Engineer: The target is a phage major structural protein, with this sequence: MIKITSPEQELYDYFYAFSQSSGYKTYDHLPMQQENAPYPFVIVGNIQVVPIATKTSLNGNVLITIDIWGDKKQRFTVSDMAERFFRAAIGQVLTDDYRFYGRVEDQSKEFTQDQSVPDTVLNRATLILNLNIL

The starting nanobody, numbered sequentially rather than by an antibody scheme, is: QLQLVESGGGLVQAGGSMRLSCAASGTSFVRPDGWHRQAPGKQRELVARIIIVFTYYDDSVKGRFTISRDNTKNTVYLQMNSLKVEDTAVYYCAASRSRSLFPSASDVLYWGQGTQVTVSS

Backbone model:
Amino acid sequence: MIKITSPEQELYDYFYAFSQSSGYKTYDHLPMQQENAPYPFVIVGNIQVVPIATKTSLNGNVLITIDIWGDKKQRFTVSDMAERFFRAAIGQVLTDDYRFYGRVEDQSKEFTQDQSVPDTVLNRATLILNLNIL
Amino acid sequence: QLQLVESGGGLVQAGGSMRLSCAASGTSFVRPDGWHRQAPGKQRELVARIIIVFTYYDDSVKGRFTISRDNTKNTVYLQMNSLKVEDTAVYYCAASRSRSLFPSASDVLYWGQGTQVTVSS
Repeated sequence: MIKITSPEQELYDYFYAFSQSSGYKTYDHLPMQQENAPYPFVIVGNIQVVPIATKTSLNGNVLITIDIWGDKKQRFTVSDMAERFFRAAIGQVLTDDYRFYGRVEDQSKEFTQDQSVPDTVLNRATLILNLNIL
Repeated sequence: QLQLVESGGGLVQAGGSMRLSCAASGTSFVRPDGWHRQAPGKQRELVARIIIVFTYYDDSVKGRFTISRDNTKNTVYLQMNSLKVEDTAVYYCAASRSRSLFPSASDVLYWGQGTQVTVSS
């Protein structure tokens, strides 16, 4: 078996393990209703590689979407969880085979409330983590 | 063919220390990343796992055992301190496909042959 692990896959695995090591219930997909996912939980979601070509080399950025869901009583908890992800993306990040750098101004977090379920308010944080491949 | 080879096991007195090592031969793309153990008459259980810099420990060994890895040698280590008689088991090195810090035995792609650790009182 020969496997070459891409920088984006190693960075994804980094944040997935970061989430679990922080004690968070962590998924790679939006849990279905029958899974009865307990709030709060984290989704380490989509990966996007944005190449940055120069005349002499090809570099890029990796964008990773993090979604954090909490029930109506967990607004502070969701905010705290989001801050931990945000800070983890700033500065140097090392994986087994790659190095990354995240600038504060490149990271985003957004807080929303979801009321699509009748009589239920869910707190949601959405982060876009954006790290340069070094 | 990839092999995971454990070393460092043996007999030790309670309260003592022991360091297990596990090296992978063959491809450099499969990295040992965890330790399981199986006591007589019991199921194999996860002891510790490391993913990049993130570690997991079973509650029974937390604070006493330390997992570490040397990627240049493709080797994973388990430092076991303050050993107790109940730590007696065959210890298996593992390389798992799961991204979870808590893989089940079915998530393990490769097992080592195991090394016996016996803690005497």

Analyst: Every structure and every effect on binding discussed here is computed, not measured.

Engineer: What happens when the binder's CDR1 takes the edit phenylalanine 29 to serine?

Analyst: Predicted binding is improved, and this mutant becomes the incumbent. Phe29 lies against target Ile2 and Lys3, whereas serine only grazes Lys3. That loss of contact does not explain the gain.

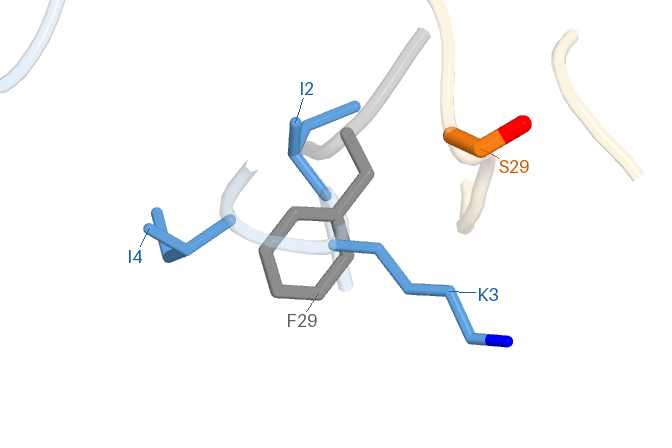
Phenylalanine 29 to serine beside target Ile2, Lys3 and Ile4, with the old side chain gray, the new one orange and target residues blue. Here and below, any dashes link polar atoms that lie close in one sampled model; the description keeps to bonds found in a majority of the models.

Engineer: With Ser29 kept, what about phenylalanine 54 to tyrosine and arginine 99 to tyrosine?

Analyst: Predicted affinity decreases sharply. In the incumbent, CDR2's Phe54 nestles among Tyr14, Ala17, Phe18 and Ser21 on a target helix. CDR3's Arg99 rests on target Tyr12 and Tyr16 and forms salt bridges with Asp13 and Asp28. The mutant cannot be placed reliably, and either the added hydroxyl at 54 or the lost charge at 99 could be responsible.

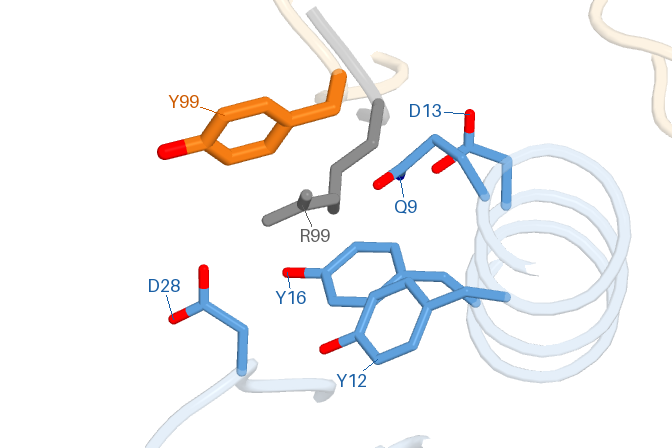
Arginine 99 to tyrosine, overlaid on the incumbent's pose, near target Tyr12, Asp13, Tyr16 and Asp28.

Engineer: And phenylalanine 54 to leucine with arginine 99 to methionine?

Analyst: The modelled interface deteriorates badly, leaving no dependable pose. Leucine is hydrophobic but lacks the flat ring, and methionine is long but cannot pair with the target's aspartates. Their effects cannot be separated here.

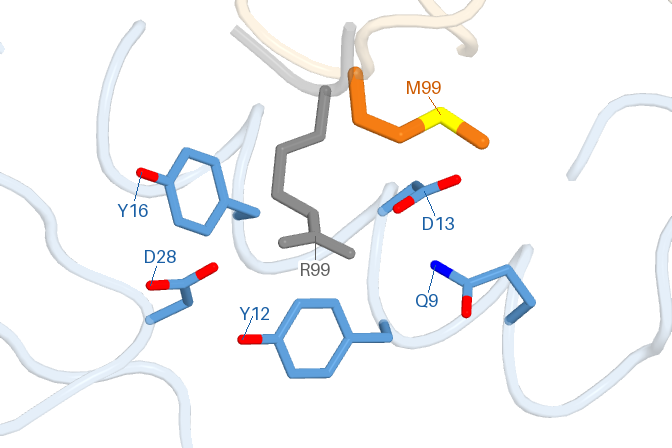
Arginine 99 to methionine, overlaid on the incumbent's pose, near target Tyr12, Asp13, Tyr16 and Asp28.

Engineer: How do glycine 26 to leucine, phenylalanine 54 to tyrosine and serine 100 to leucine fare together?

Analyst: Predicted binding is greatly reduced. The incumbent's Gly26 shares a backbone hydrogen bond with target Met1, and its Ser100 hydrogen-bonds to target Gln20. With Phe54 also changed, all three CDRs are altered, and the mutant's placement is too uncertain to show which matters.

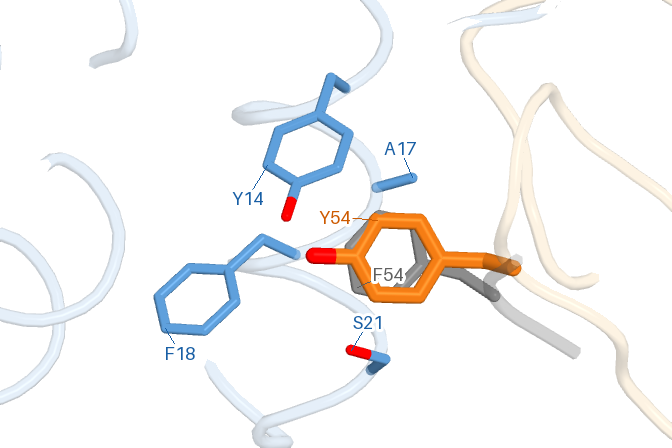
Phenylalanine 54 to tyrosine among target Tyr14, Ala17, Phe18 and Ser21.

Engineer: What does phenylalanine 54 to lysine do alone?

Analyst: It causes a large decrease in predicted affinity, and no trustworthy pose emerges. The ring's site around target Tyr14, Ala17 and Phe18 is mostly nonpolar, so a flexible, charged chain probably loses packing and finds little to compensate its charge.

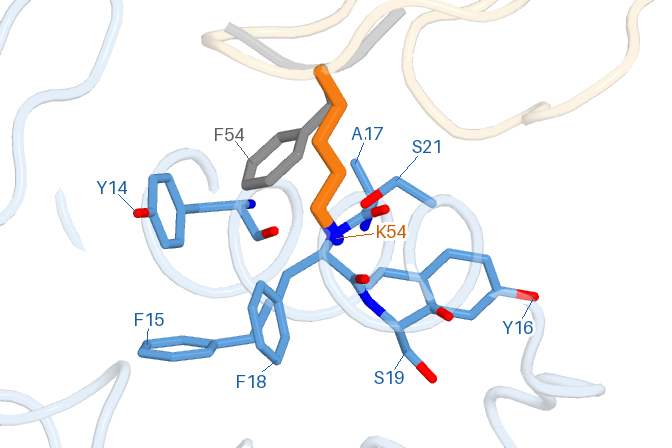
Phenylalanine 54 to lysine, overlaid on the incumbent's pose, near target Tyr14, Ala17, Phe18 and Ser21.

Engineer: And phenylalanine 54 to valine?

Analyst: Again predicted binding is greatly reduced, with the pose unresolved. Valine is nonpolar but probably too short to cover the stretch from target Tyr14 to Ser21. The site seems to need the ring's size and shape as well as its hydrophobicity.

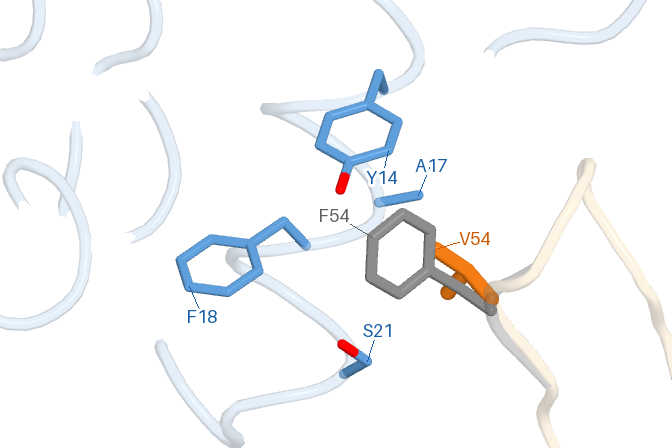
Phenylalanine 54 to valine, overlaid on the incumbent's pose, near target Tyr14, Ala17, Phe18 and Ser21.

Engineer: What comes of serine 29 to tyrosine with isoleucine 51 to tyrosine?

Analyst: The modelled interface deteriorates. Tyr29 settles against target Ile2, where serine only brushed Lys3. In CDR2, Tyr51 keeps isoleucine's contact with target Ala17 and also reaches Asp13, while binder Arg31 gains packing against target Asp96. The added contacts do not account for the decline, though a bulky ring might crowd the helix.

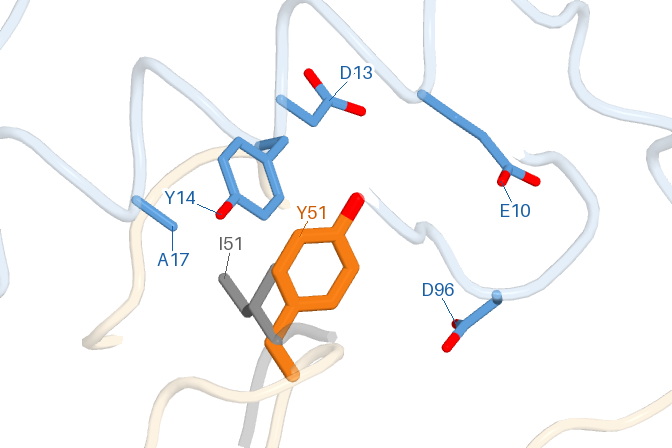
Isoleucine 51 to tyrosine near target Asp13, Tyr14 and Ala17.

Engineer: What about valine 30 to aspartate, arginine 31 to lysine and phenylalanine 102 to arginine?

Analyst: Predicted affinity decreases. Asp30 loses valine's faint touch on target Ile2. Arg31 leans on that same Ile2 and pairs with target Asp97, whereas Lys31 only pairs with Asp96. In CDR3, Arg102 gives up phenylalanine's contact with target Gln20. Lost packing is a plausible cause, but no single edit is isolated.

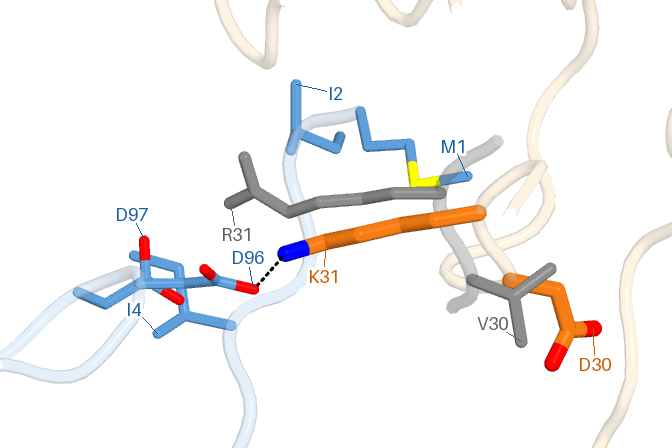
Arginine 31 to lysine and valine 30 to aspartate near target Ile2, Asp96 and Asp97.

Engineer: And threonine 27 to serine, serine 100 to aspartate and leucine 101 to lysine?

Analyst: The modelled interface deteriorates severely. Ser27 keeps threonine's contact with target Met1 and adds a hydrogen bond to its backbone, and binder Tyr56 gains one to the backbone of target Ala17. However, Asp100 loses serine's bond to target Gln20. Lys101 retains leucine's backbone bond and packing with Gln20 but loses target Ser21, and binder Phe102 comes off Gln20. The new charges may suit this uncharged end of the helix poorly.

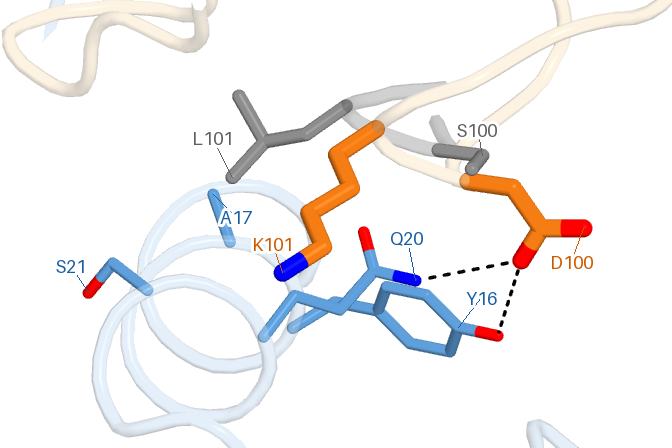
Leucine 101 to lysine and serine 100 to aspartate near target Tyr16, Gln20 and Ser21.

Engineer: How does isoleucine 51 to methionine do?

Analyst: Predicted binding is greatly reduced, and the mutant has no reliable placement. Ile51 sits against the target's small Ala17. A compact, branched side chain may fit there where a longer one cannot, which would also agree with the Tyr51 mutant.

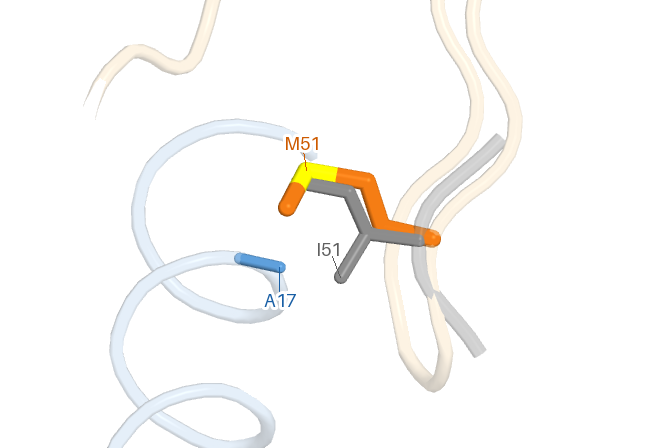
Isoleucine 51 to methionine, overlaid on the incumbent's pose, beside target Ala17.

Engineer: What about phenylalanine 102 to leucine?

Analyst: Predicted affinity decreases. The ring lies against target Gln20, while leucine makes no lasting contact. A broad aromatic face probably covers the glutamine in a way the smaller side chain cannot.

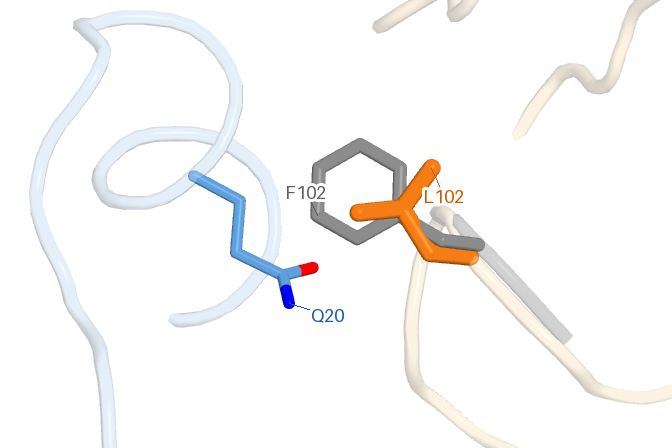
Phenylalanine 102 to leucine beside target Gln20.

Engineer: What follows from arginine 31 to lysine, arginine 99 to tyrosine and phenylalanine 102 to arginine?

Analyst: Predicted binding is reduced. Lys31 pairs with both target Asp96 and Asp97 but loses Ile2. Tyr99 stays against target Tyr12 and Tyr16, touches Asp13 and Asp28, and hydrogen-bonds to Asp28, but arginine's salt bridges are gone. Arg102 only skims target Gln20. Any of these losses could contribute.

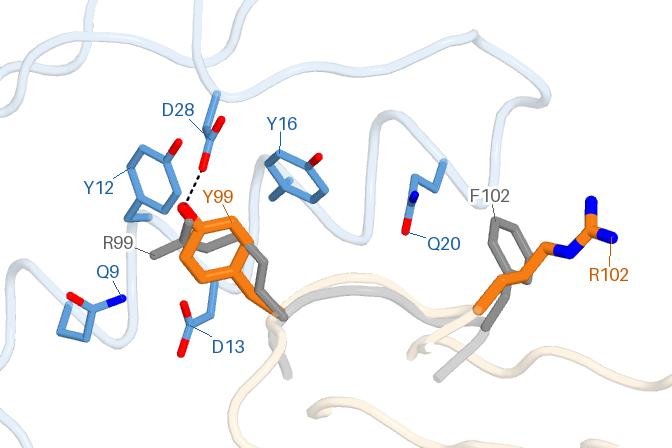
Arginine 99 to tyrosine and phenylalanine 102 to arginine near target Tyr12, Asp13, Tyr16, Gln20 and Asp28.

Engineer: And valine 30 to glutamate with leucine 109 to aspartate?

Analyst: Predicted affinity increases, so both edits join Ser29 in the incumbent. Val30 hardly reaches target Ile2, Glu30 holds no stable contact, and position 109 in CDR3 has none before or after. Binder Ser100 even loses its hydrogen bond to target Gln20. The contacts leave this gain unexplained.

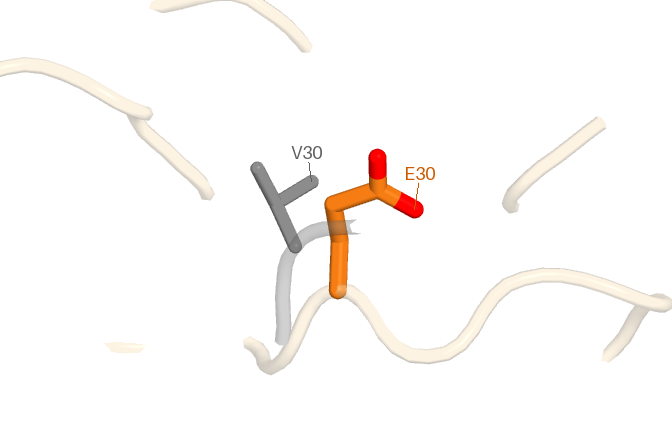
Valine 30 to glutamate, with no target residue near enough to draw.

Engineer: From that incumbent, what about arginine 99 to phenylalanine and phenylalanine 102 to serine?

Analyst: The modelled interface deteriorates sharply, with no credible pose. Phe99 cannot form salt bridges to target Asp13 and Asp28, and Ser102 has no ring to lay against target Gln20. Both losses plausibly matter.

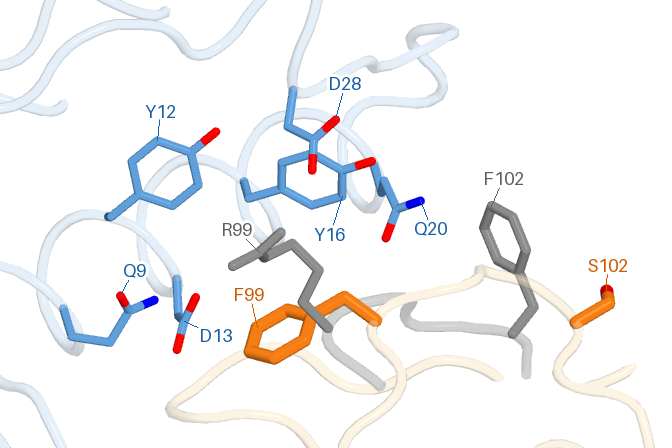
Arginine 99 to phenylalanine and phenylalanine 102 to serine, overlaid on the incumbent's pose, near target Asp13, Tyr16, Gln20 and Asp28.

Engineer: And arginine 99 to tyrosine with phenylalanine 102 to arginine?

Analyst: Predicted affinity decreases greatly. Tyr99 still rests on target Tyr12 and Tyr16, but replaces the salt bridges with packing and a hydrogen bond at Asp28. Arg102 has no persistent contact. The earlier mutant containing this pair suffers less, but it also carries Lys31 and comes from a different incumbent, so the difference has no clear source.

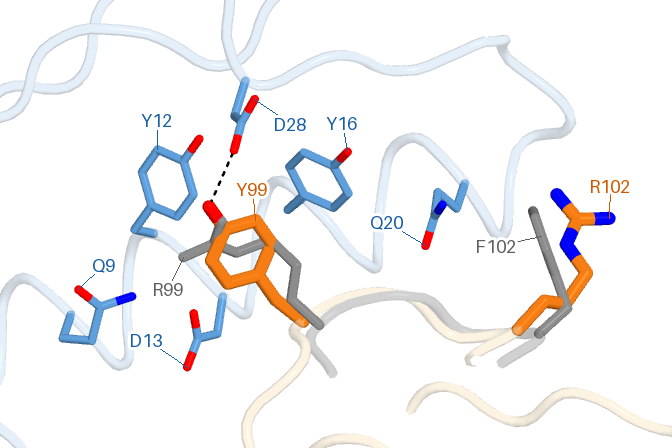
Arginine 99 to tyrosine and phenylalanine 102 to arginine beside target Tyr12, Tyr16, Gln20 and Asp28.

Engineer: What happens with serine 29 to phenylalanine, glutamate 30 to leucine and valine 53 to serine?

Analyst: The modelled interface improves, and this mutant becomes the incumbent. Where Ser29 meets only target Lys3, Phe29 spreads over Lys3, Ile4 and Thr5. Leu30 just brushes target Ile2, and Ser53, like valine, scarcely reaches target Tyr14. Binder Gly26 and Ser28 gain backbone hydrogen bonds with target Met1, and binder Thr27 gains contact with Lys3.

CDR1 appears to lie more snugly along the target's N-terminus. Since removing Phe29 helps in the starting design, its value may depend on its neighbors, and no edit here earns sole credit.

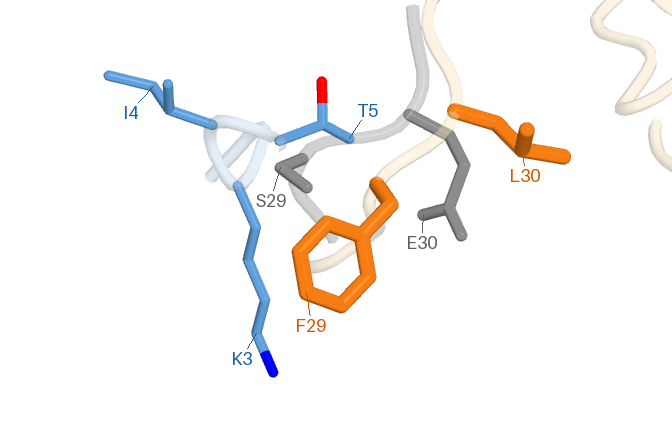
Serine 29 to phenylalanine and glutamate 30 to leucine near target Lys3, Ile4 and Thr5, with the old binder overlaid on the new pose.

Engineer: What about glycine 26 to arginine with phenylalanine 102 to isoleucine?

Analyst: Predicted binding is greatly reduced. Arg26 loses the backbone bond to target Met1 and merely grazes it. Binder Thr27 leaves target Lys3, and binder Ser28 loses its backbone bonds to Met1 and Lys3. Ile102 also lets go of target Gln20. Glycine may allow a backbone shape that this pairing needs, although it is never edited alone.

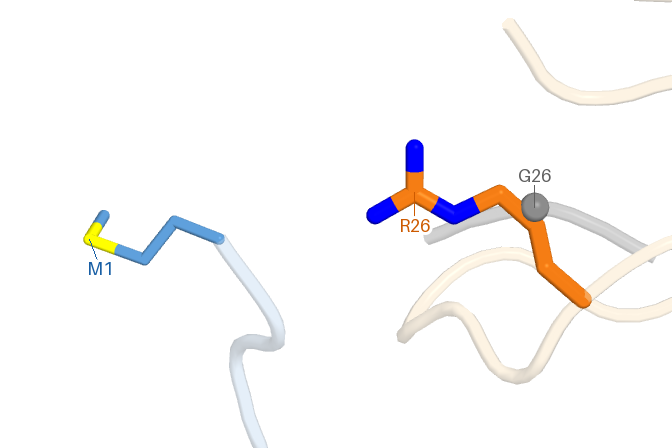
Glycine 26 to arginine beside target Met1, with the old binder overlaid on the new pose.

Engineer: Which design ranks highest overall?

Analyst: The incumbent carrying valine 30 to leucine, valine 53 to serine and leucine 109 to aspartate, with Phe29 restored. Its predicted binding is greatly improved over the start, and its interface is modelled with confidence. Its sequence is: QLQLVESGGGLVQAGGSMRLSCAASGTSFLRPDGWHRQAPGKQRELVARIIISFTYYDDSVKGRFTISRDNTKNTVYLQMNSLKVEDTAVYYCAASRSRSLFPSASDVDYWGQGTQVTVSS

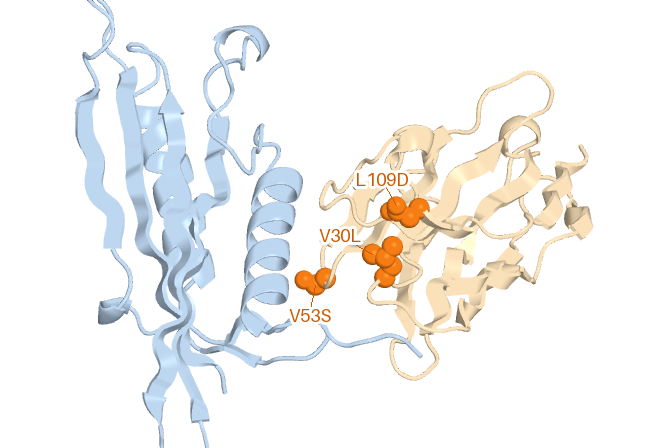
The whole final complex, with the target pale blue, the binder pale orange and side chains that differ from the start as orange spheres.

Engineer: What does this target want from a binder?

Analyst: The predictions favor closely fitted nonpolar side chains along its helix: binder Phe54 against target Tyr14, Ala17, Phe18 and Ser21, Ile51 against Ala17, and Phe102 against Gln20. Single edits support each of those. Combined edits suggest keeping binder Leu101 beside target Gln20 and Ser21, and a long, positive Arg99 to reach Asp13 and Asp28.

At the target's N-terminus, the favored design pairs backbones through binder Gly26 and Ser28, with Phe29 alongside. The target's acidic Asp96 and Asp97 are met by binder Arg31, with framework Arg69 and Asn71 also engaging Asp96.

The predictions disfavor replacing the rings at binder positions 54 and 102 or lengthening 51. Less certainly, they disfavor removing the charge at 99, adding charges at 100 and 101, or putting bulk at 26.